The target is the CATRA-Associated Small Protein domain-containing protein from Herbidospora.

Target sequence: MTAHDDLLDLAADIAQWRVPPEQWERIGGLLEQAAASLDEPAALRLVLEELENAGQGRITKIGTPPIVPPPPPVRERLNQLVHALSGPKK

Starting binder sequence: SKDKLSKEELEEALEELREKISRLFGYMGTLSEKSYIYSELLEESGEPDEETLERLEYISSQITITSKNIERTARRYLSTREEIRRNQ

Predicted complex (target, then binder):
Amino acid sequence: MTAHDDLLDLAADIAQWRVPPEQWERIGGLLEQAAASLDEPAALRLVLEELENAGQGRITKIGTPPIVPPPPPVRERLNQLVHALSGPKK
Amino acid sequence: SKDKLSKEELEEALEELREKISRLFGYMGTLSEKSYIYSELLEESGEPDEETLERLEYISSQITITSKNIERTARRYLSTREEIRRNQ
């Protein structure tokens, strides 16, 4: 199981996430880092870890903002990343 | 070739995955406790207000995300353990 396979699986899950808007800003930045790290497996594994953490919220705060699906810029980045990770293989 | 990990590196990765699984189950426990609080609020309310519904959506989303992270991490744990076995 490669870091690419794990990230592809995670990216598919992220497309279905509903989290507060501020979390999407962090996730968007991590998706940029993932795209920049596709040829460096160790760096990509670190971004994978950060992406998984970015989906987890804080439930000790008073009030929870409404959760939303990925905003358009994040959705586009997810599509591009999935495309890059799903490249044809014999 | 360049991506092959030594046995020591694989054993370190296995320990980190075990620790992550422990943290994820700890978070799931917190989510479960909050879910119980919601069940009490729903029983006391004839019609839940918007804040209660938003908290319910949040907790449900977090349970879903966390459950998938546990599954993914467990798959990586088993895969890493098998790699160690093949390298013995």

All structures and binding effects described here are computed, and however believable they seem, none has been measured.

The first step is S61H, in the binder's second helix, where Ser61 hydrogen-bonds to the backbone of target Arg18. The variant ranks about level with the starting design, which remains the incumbent. Histidine keeps the hydrogen bond and also lies against target Trp17 and Arg18. There seems to be room for a ring here, but little reward for it.

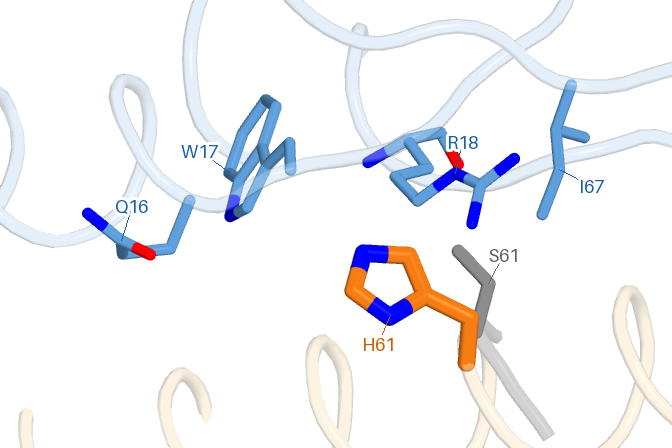
S61H beside target Gln16, Trp17, Arg18 and Ile67, with the old side chain in gray, the new one in orange and the target's residues in blue. Dashes in these pictures mark polar contacts in a single prediction; the text counts only contacts that most of the models share.

Farther along that helix, S79M replaces a serine that only grazes target Met1. Predicted binding is essentially unchanged, and the change is set aside. The methionine does rest against Met1, but contact with a presumably mobile chain end may be worth little.

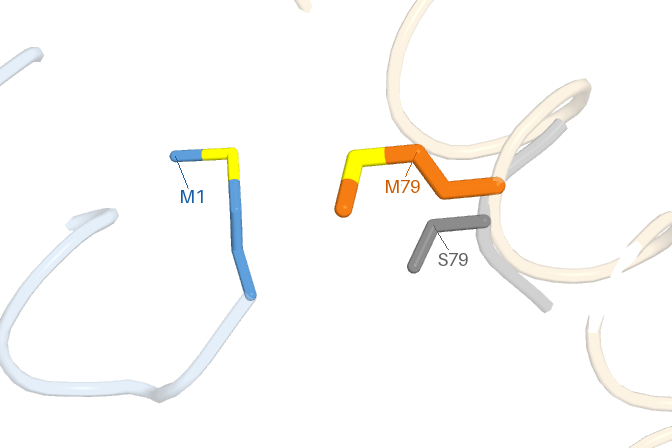
S79M shown with target Met1.

The change I65V shortens a second-helix isoleucine that sits against target Trp17 and Gly55. The result is a poorer predicted binder, so Ile65 stays. Valine reaches the same residues, but with one carbon fewer it probably fills the space less snugly.

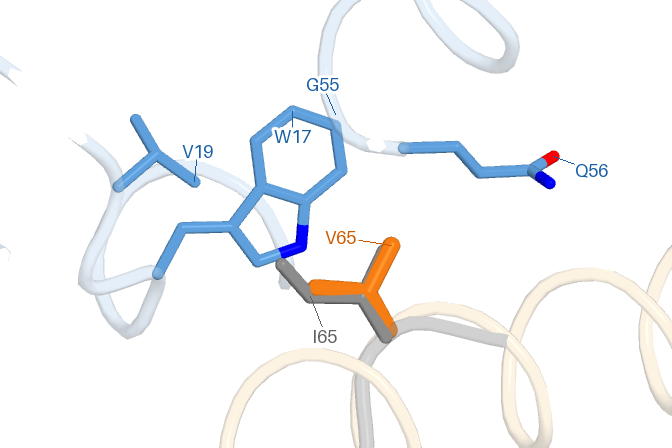
I65V among target Trp17, Val19, Gly55 and Gln56.

The next step pairs K20R in the first helix with E54A in the second. Binder Lys20 forms salt bridges with target Glu49 and Glu52, while Glu54 just brushes target Thr64. This design ranks higher and becomes the incumbent. Arg20 keeps the salt bridges, leans on Glu49 and adds a hydrogen bond to target Asn53, and binder Asn69 gains one to target Gln56. Ala54 remains peripheral. Arginine's broad guanidinium group can serve several acceptors at once, which may suit this acidic patch, though the two changes cannot be credited separately.

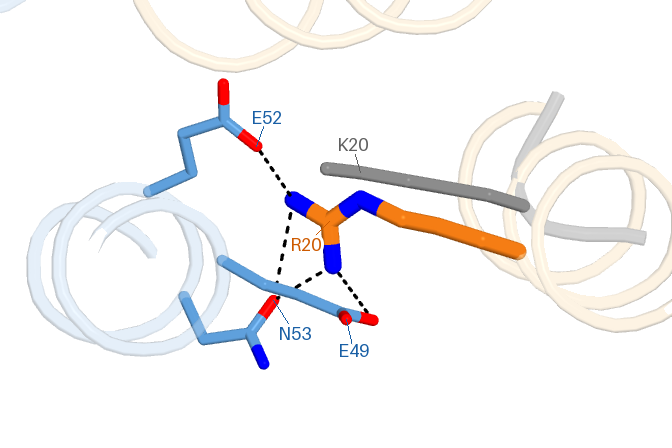
K20R facing target Glu49, Glu52 and Asn53.

Y58S and N69Y both alter the second helix. Tyr58 nestles against target Pro20, Thr64 and Ile67 and hydrogen-bonds to the backbone of Arg58. Asn69 lies against target Glu52 and hydrogen-bonds to its backbone and to Gln56. The pair brings a large predicted loss and is discarded. The variant has no reliable bound arrangement from which to read contacts. Removing a well-seated ring could be responsible, as could forcing a bulky one into a compact polar site.

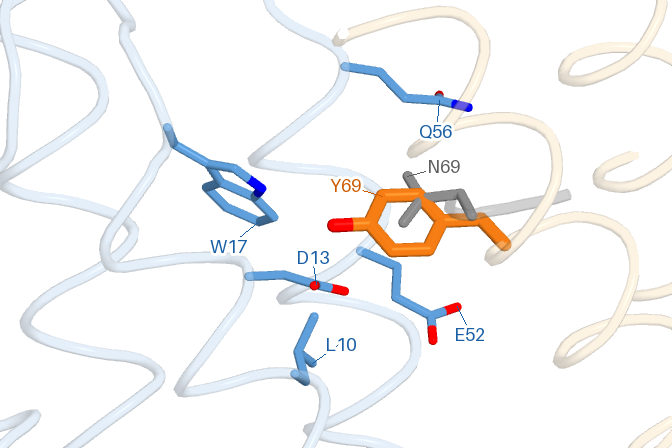
N69Y with target Leu10, Asp13, Trp17, Glu52 and Gln56.

Another step combines N69D with R75Y, changing the same asparagine along with a second-helix arginine that forms a salt bridge with target Asp9. The variant ranks far lower, and the incumbent stands. Again its placement on the target is uncertain. Aspartate lacks asparagine's hydrogen-bond donor and tyrosine lacks arginine's charge, so both make the binder more negative opposite an acidic surface, a likely source of trouble.

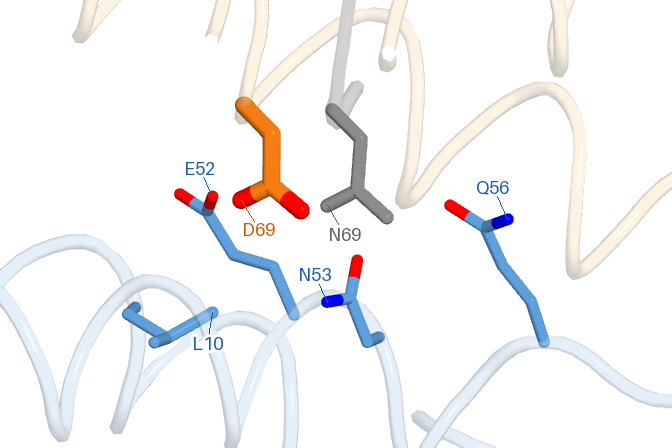
N69D laid onto the incumbent's pose, near target Leu10, Glu52, Asn53 and Gln56.

In the first helix, Y27R replaces a tyrosine that rests on target Gln56 and Ile59 and hydrogen-bonds to the backbone of Gly57. This change is computed to be favorable and is carried forward. Arginine preserves all those interactions, and binder Tyr58 now also presses against target Arg58. An aromatic ring is evidently unnecessary here. A long, flexible donor may fit the target's loop more comfortably, although such similar contacts do not fully explain the gain.

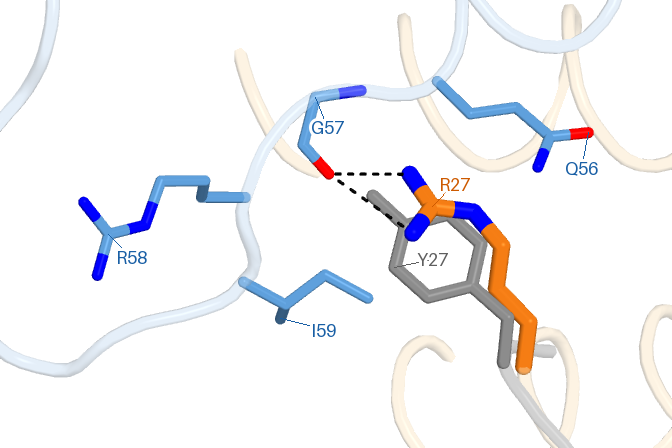
Y27R alongside target Gln56, Gly57, Arg58 and Ile59.

R18K concerns the binder's own Arg18, a first-helix residue with no lasting contact with the target. The ranking hardly moves, and the arginine is retained. Lysine makes no lasting contact either, and it conserves the charge.

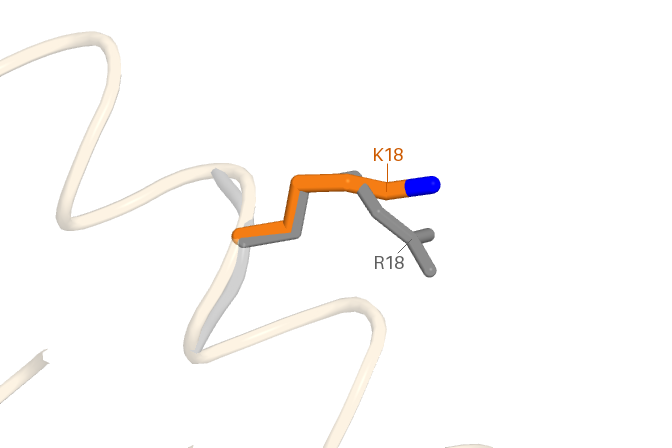
R18K, with no target residue near enough to draw.

K2Q and R76K come together. Binder Lys2 lies in a loop clear of the interface. In the incumbent, second-helix Arg76 forms salt bridges with target Asp6 and Glu52, though it is also near the like charge of target Arg45. The combination is computed to be unfavorable and is dropped. Gln2 stays out of contact, Lys76 pairs only with Glu52, and binder Arg55 picks up contacts with target Lys61 and Ile62. Losing the link to Asp6 may contribute, but so may the charge removed at position 2.

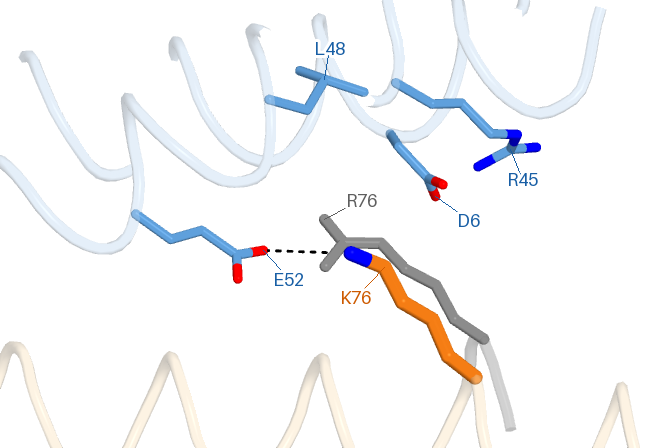
R76K amid target Asp6, Arg45, Leu48 and Glu52.

S60G and E71R change two second-helix residues that do not steadily engage the target. No appreciable predicted gain or loss follows, so neither is kept. The new residues are equally uninvolved, although binder Lys68 now forms a salt bridge with target Asp13. Extra positive charge on the binder is apparently not sufficient in itself.

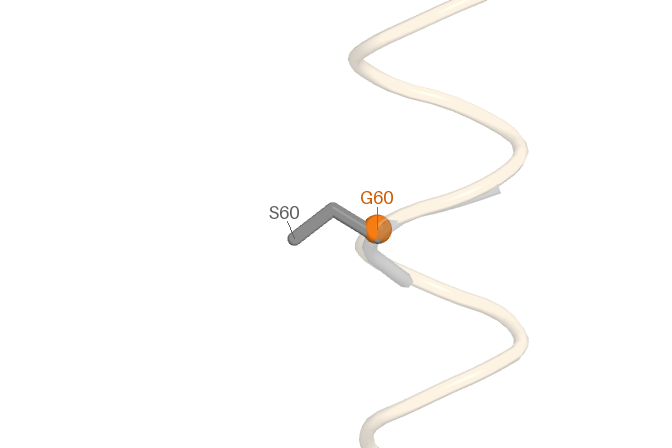
S60G, with no target residue within drawing range.

The step R55E with R76F removes two arginines from the second helix. Arg55 skims target Lys61, Ile62 and Thr64, and Arg76 still bridges Asp6 and Glu52. The variant ranks about the same as the incumbent, which is left as it is. Glu55 hydrogen-bonds to the side chain and backbone of target Thr64, while Phe76 gives up the salt bridges and lies against target Arg45. These new interactions may offset the lost ones. The bridges at position 76 are therefore not indispensable, which cautions against blaming R76K alone for the earlier loss.

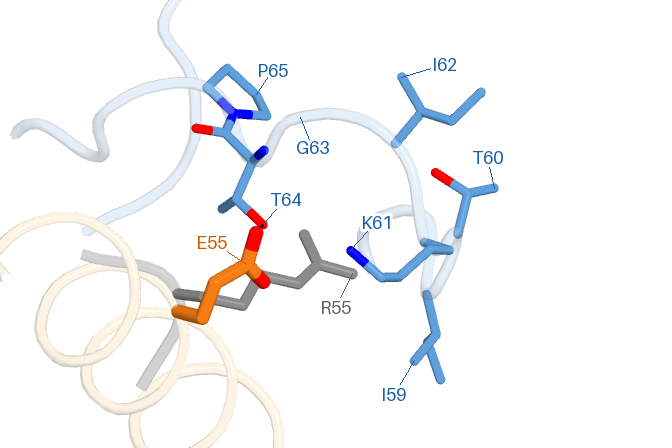
R55E beside the target loop from Ile59 to Pro65, including Lys61, Ile62 and Thr64.

Also in the second helix, I59V accompanies K68G. Binder Ile59 makes only glancing contact with the target's Ile59, and binder Lys68 lies against target Asp13. This is a much poorer predicted binder, and it is not pursued. No dependable pose emerges. Glycine removes a positive side chain beside an acid and tends to destabilize helices, while valine might loosen the binder's own packing. Either could matter.

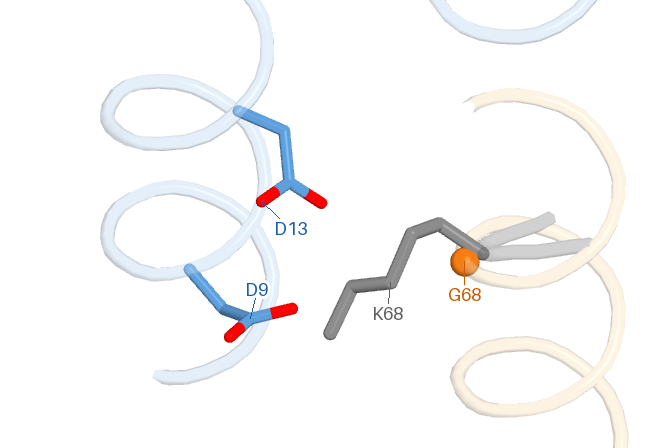
K68G superimposed on the incumbent's pose, with target Asp9 and Asp13.

S79M returns in the company of T73H. In the incumbent's second helix, Ser79 hydrogen-bonds to the backbone of target Met1, and Thr73 is at the fringe of target Glu52. The outcome is a predicted loss, so both original residues remain. Met79 again meets Met1, and His73 sits against Glu52 and hydrogen-bonds to it. Meanwhile, binder Arg20 loses its bonds to Glu52 and Asn53, and Asn69 loses its bond to the Glu52 backbone. Since S79M alone was neutral in an earlier design, the likelier cause is histidine disturbing an established network.

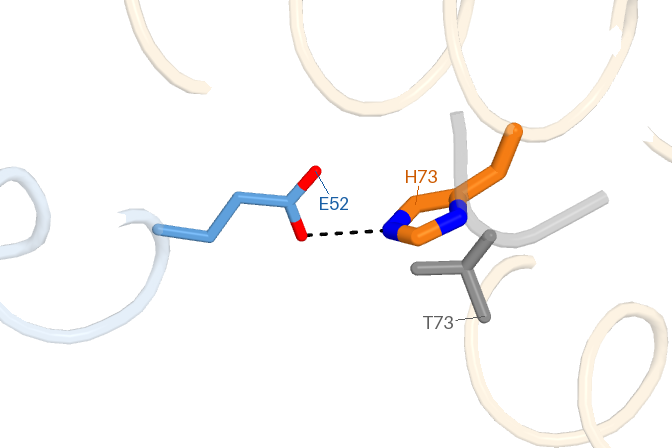
T73H next to target Glu52.

I65Q puts a polar side chain in place of the isoleucine that contacts target Trp17 and Gly55. The change is computed to be strongly unfavorable, and isoleucine is kept. Glutamine still touches Trp17 and hydrogen-bonds to the Gly55 backbone, and binder Arg55 gains a bond to the backbone of target Lys61. However, binder Arg20 lets go of Glu52 and Asn53, and binder Glu57 leaves Ile67. Taken with the valine result, this suggests that the site needs both the bulk and the nonpolar character of isoleucine to seat the binder well.

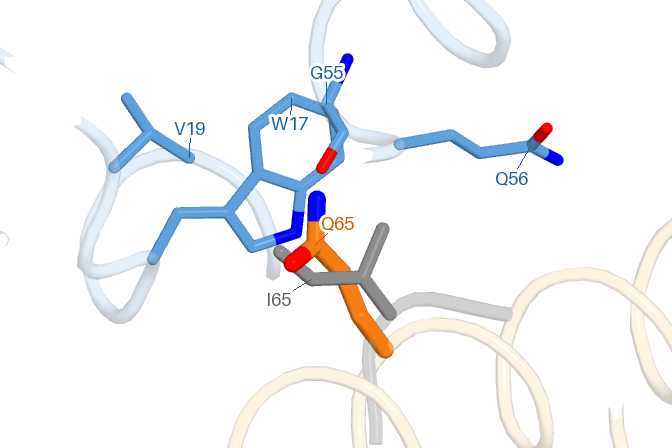
I65Q surrounded by target Trp17, Val19, Gly55 and Gln56.

E16H and L17Y alter first-helix neighbors, neither of which holds a steady contact with the target. Together they give a predicted gain, and this design takes over as the incumbent. His16 rests against target Glu49 and hydrogen-bonds to it, Tyr17 just reaches the same residue, and binder Arg20 gives up its salt bridge there. Exchanging an acid for a hydrogen-bond donor near Glu49 plausibly helps, but tyrosine's share is unknown.

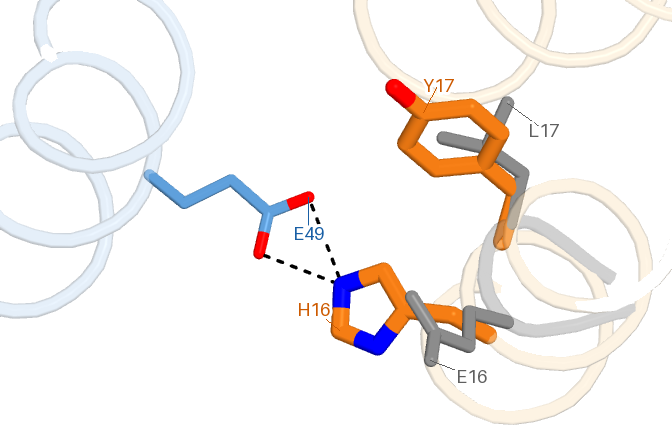
E16H and L17Y near target Glu49.

R20H and R27L replace two first-helix arginines. Arg20 touches target Glu49, forms a salt bridge with Glu52 and hydrogen-bonds to Asn53. Arg27 lies along target Gln56 and Ile59 and bonds to the Gly57 backbone. The variant ranks far below the incumbent and is rejected. His20 retains only the contact with Glu49, and Leu27 keeps the packing without the hydrogen bond. Histidine is shorter and mostly uncharged, and leucine's side chain has no donor, so the loss probably reflects missing polar interactions at one or both sites.

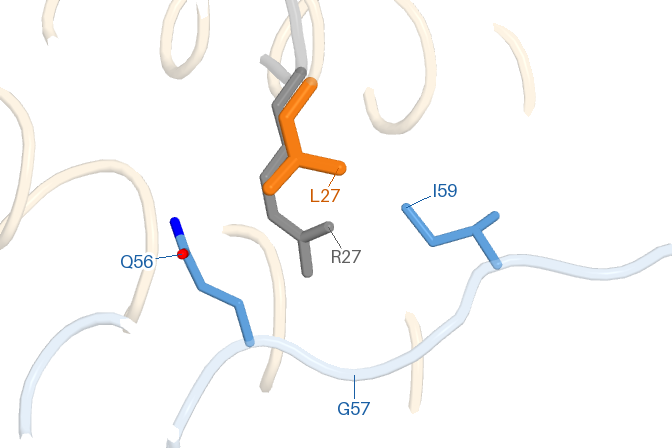
R27L against target Gln56, Gly57 and Ile59.

The best design overall carries E16H, L17Y, K20R, Y27R and E54A. It is a far better predicted binder than the starting design, and its interface is modelled with confidence.

Final binder sequence: SKDKLSKEELEEALEHYRERISRLFGRMGTLSEKSYIYSELLEESGEPDEETLARLEYISSQITITSKNIERTARRYLSTREEIRRNQ

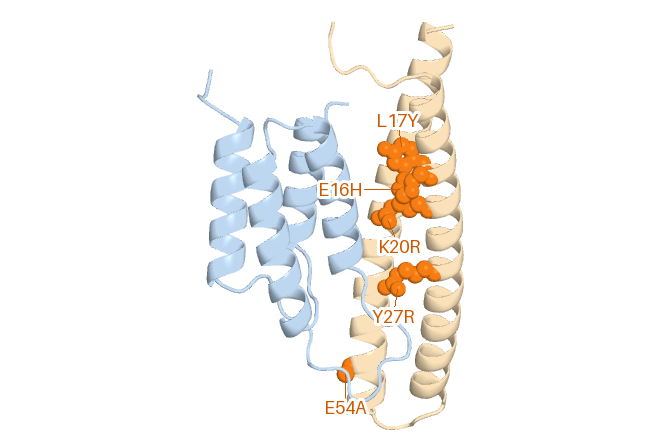
The whole final complex, with the target in pale blue, the binder in pale orange and the side chains that differ from the start as orange spheres.

Against this target, the predictions favor positive charges and hydrogen-bond donors facing the acidic helices. Binder His16 and Arg20 cover target Glu49, Glu52 and Asn53, with a compact amide at position 69 bonding to Glu52 and Gln56. Binder Lys68, Arg72, Arg75 and Arg76 face target Asp6, Asp9, Asp13 and Glu52, though position 76 appears to allow alternatives.

Toward the target's loops, the predictions favor close nonpolar fit combined with hydrogen bonds to the backbone. The clearest preferences are isoleucine at binder position 65, against Trp17 and Gly55, and arginine over tyrosine at 27, reaching Gly57. Binder Tyr58 sits against Pro20, Thr64 and Ile67, Ser61 and Gln62 bond to the target backbone, and Thr30, Leu31 and Lys34 gather around target Ile59. Of these, only Ser61 was varied alone.

The predictions argue against a smaller or polar residue at 65 and against crowding the network around target Glu52. On the evidence of paired changes, they also discourage stripping donors or positive charge from positions 20, 27, 68, 69 and 75, shrinking Tyr58 or enlarging Asn69. A new contact is no guarantee of a predicted gain, especially when it displaces existing ones.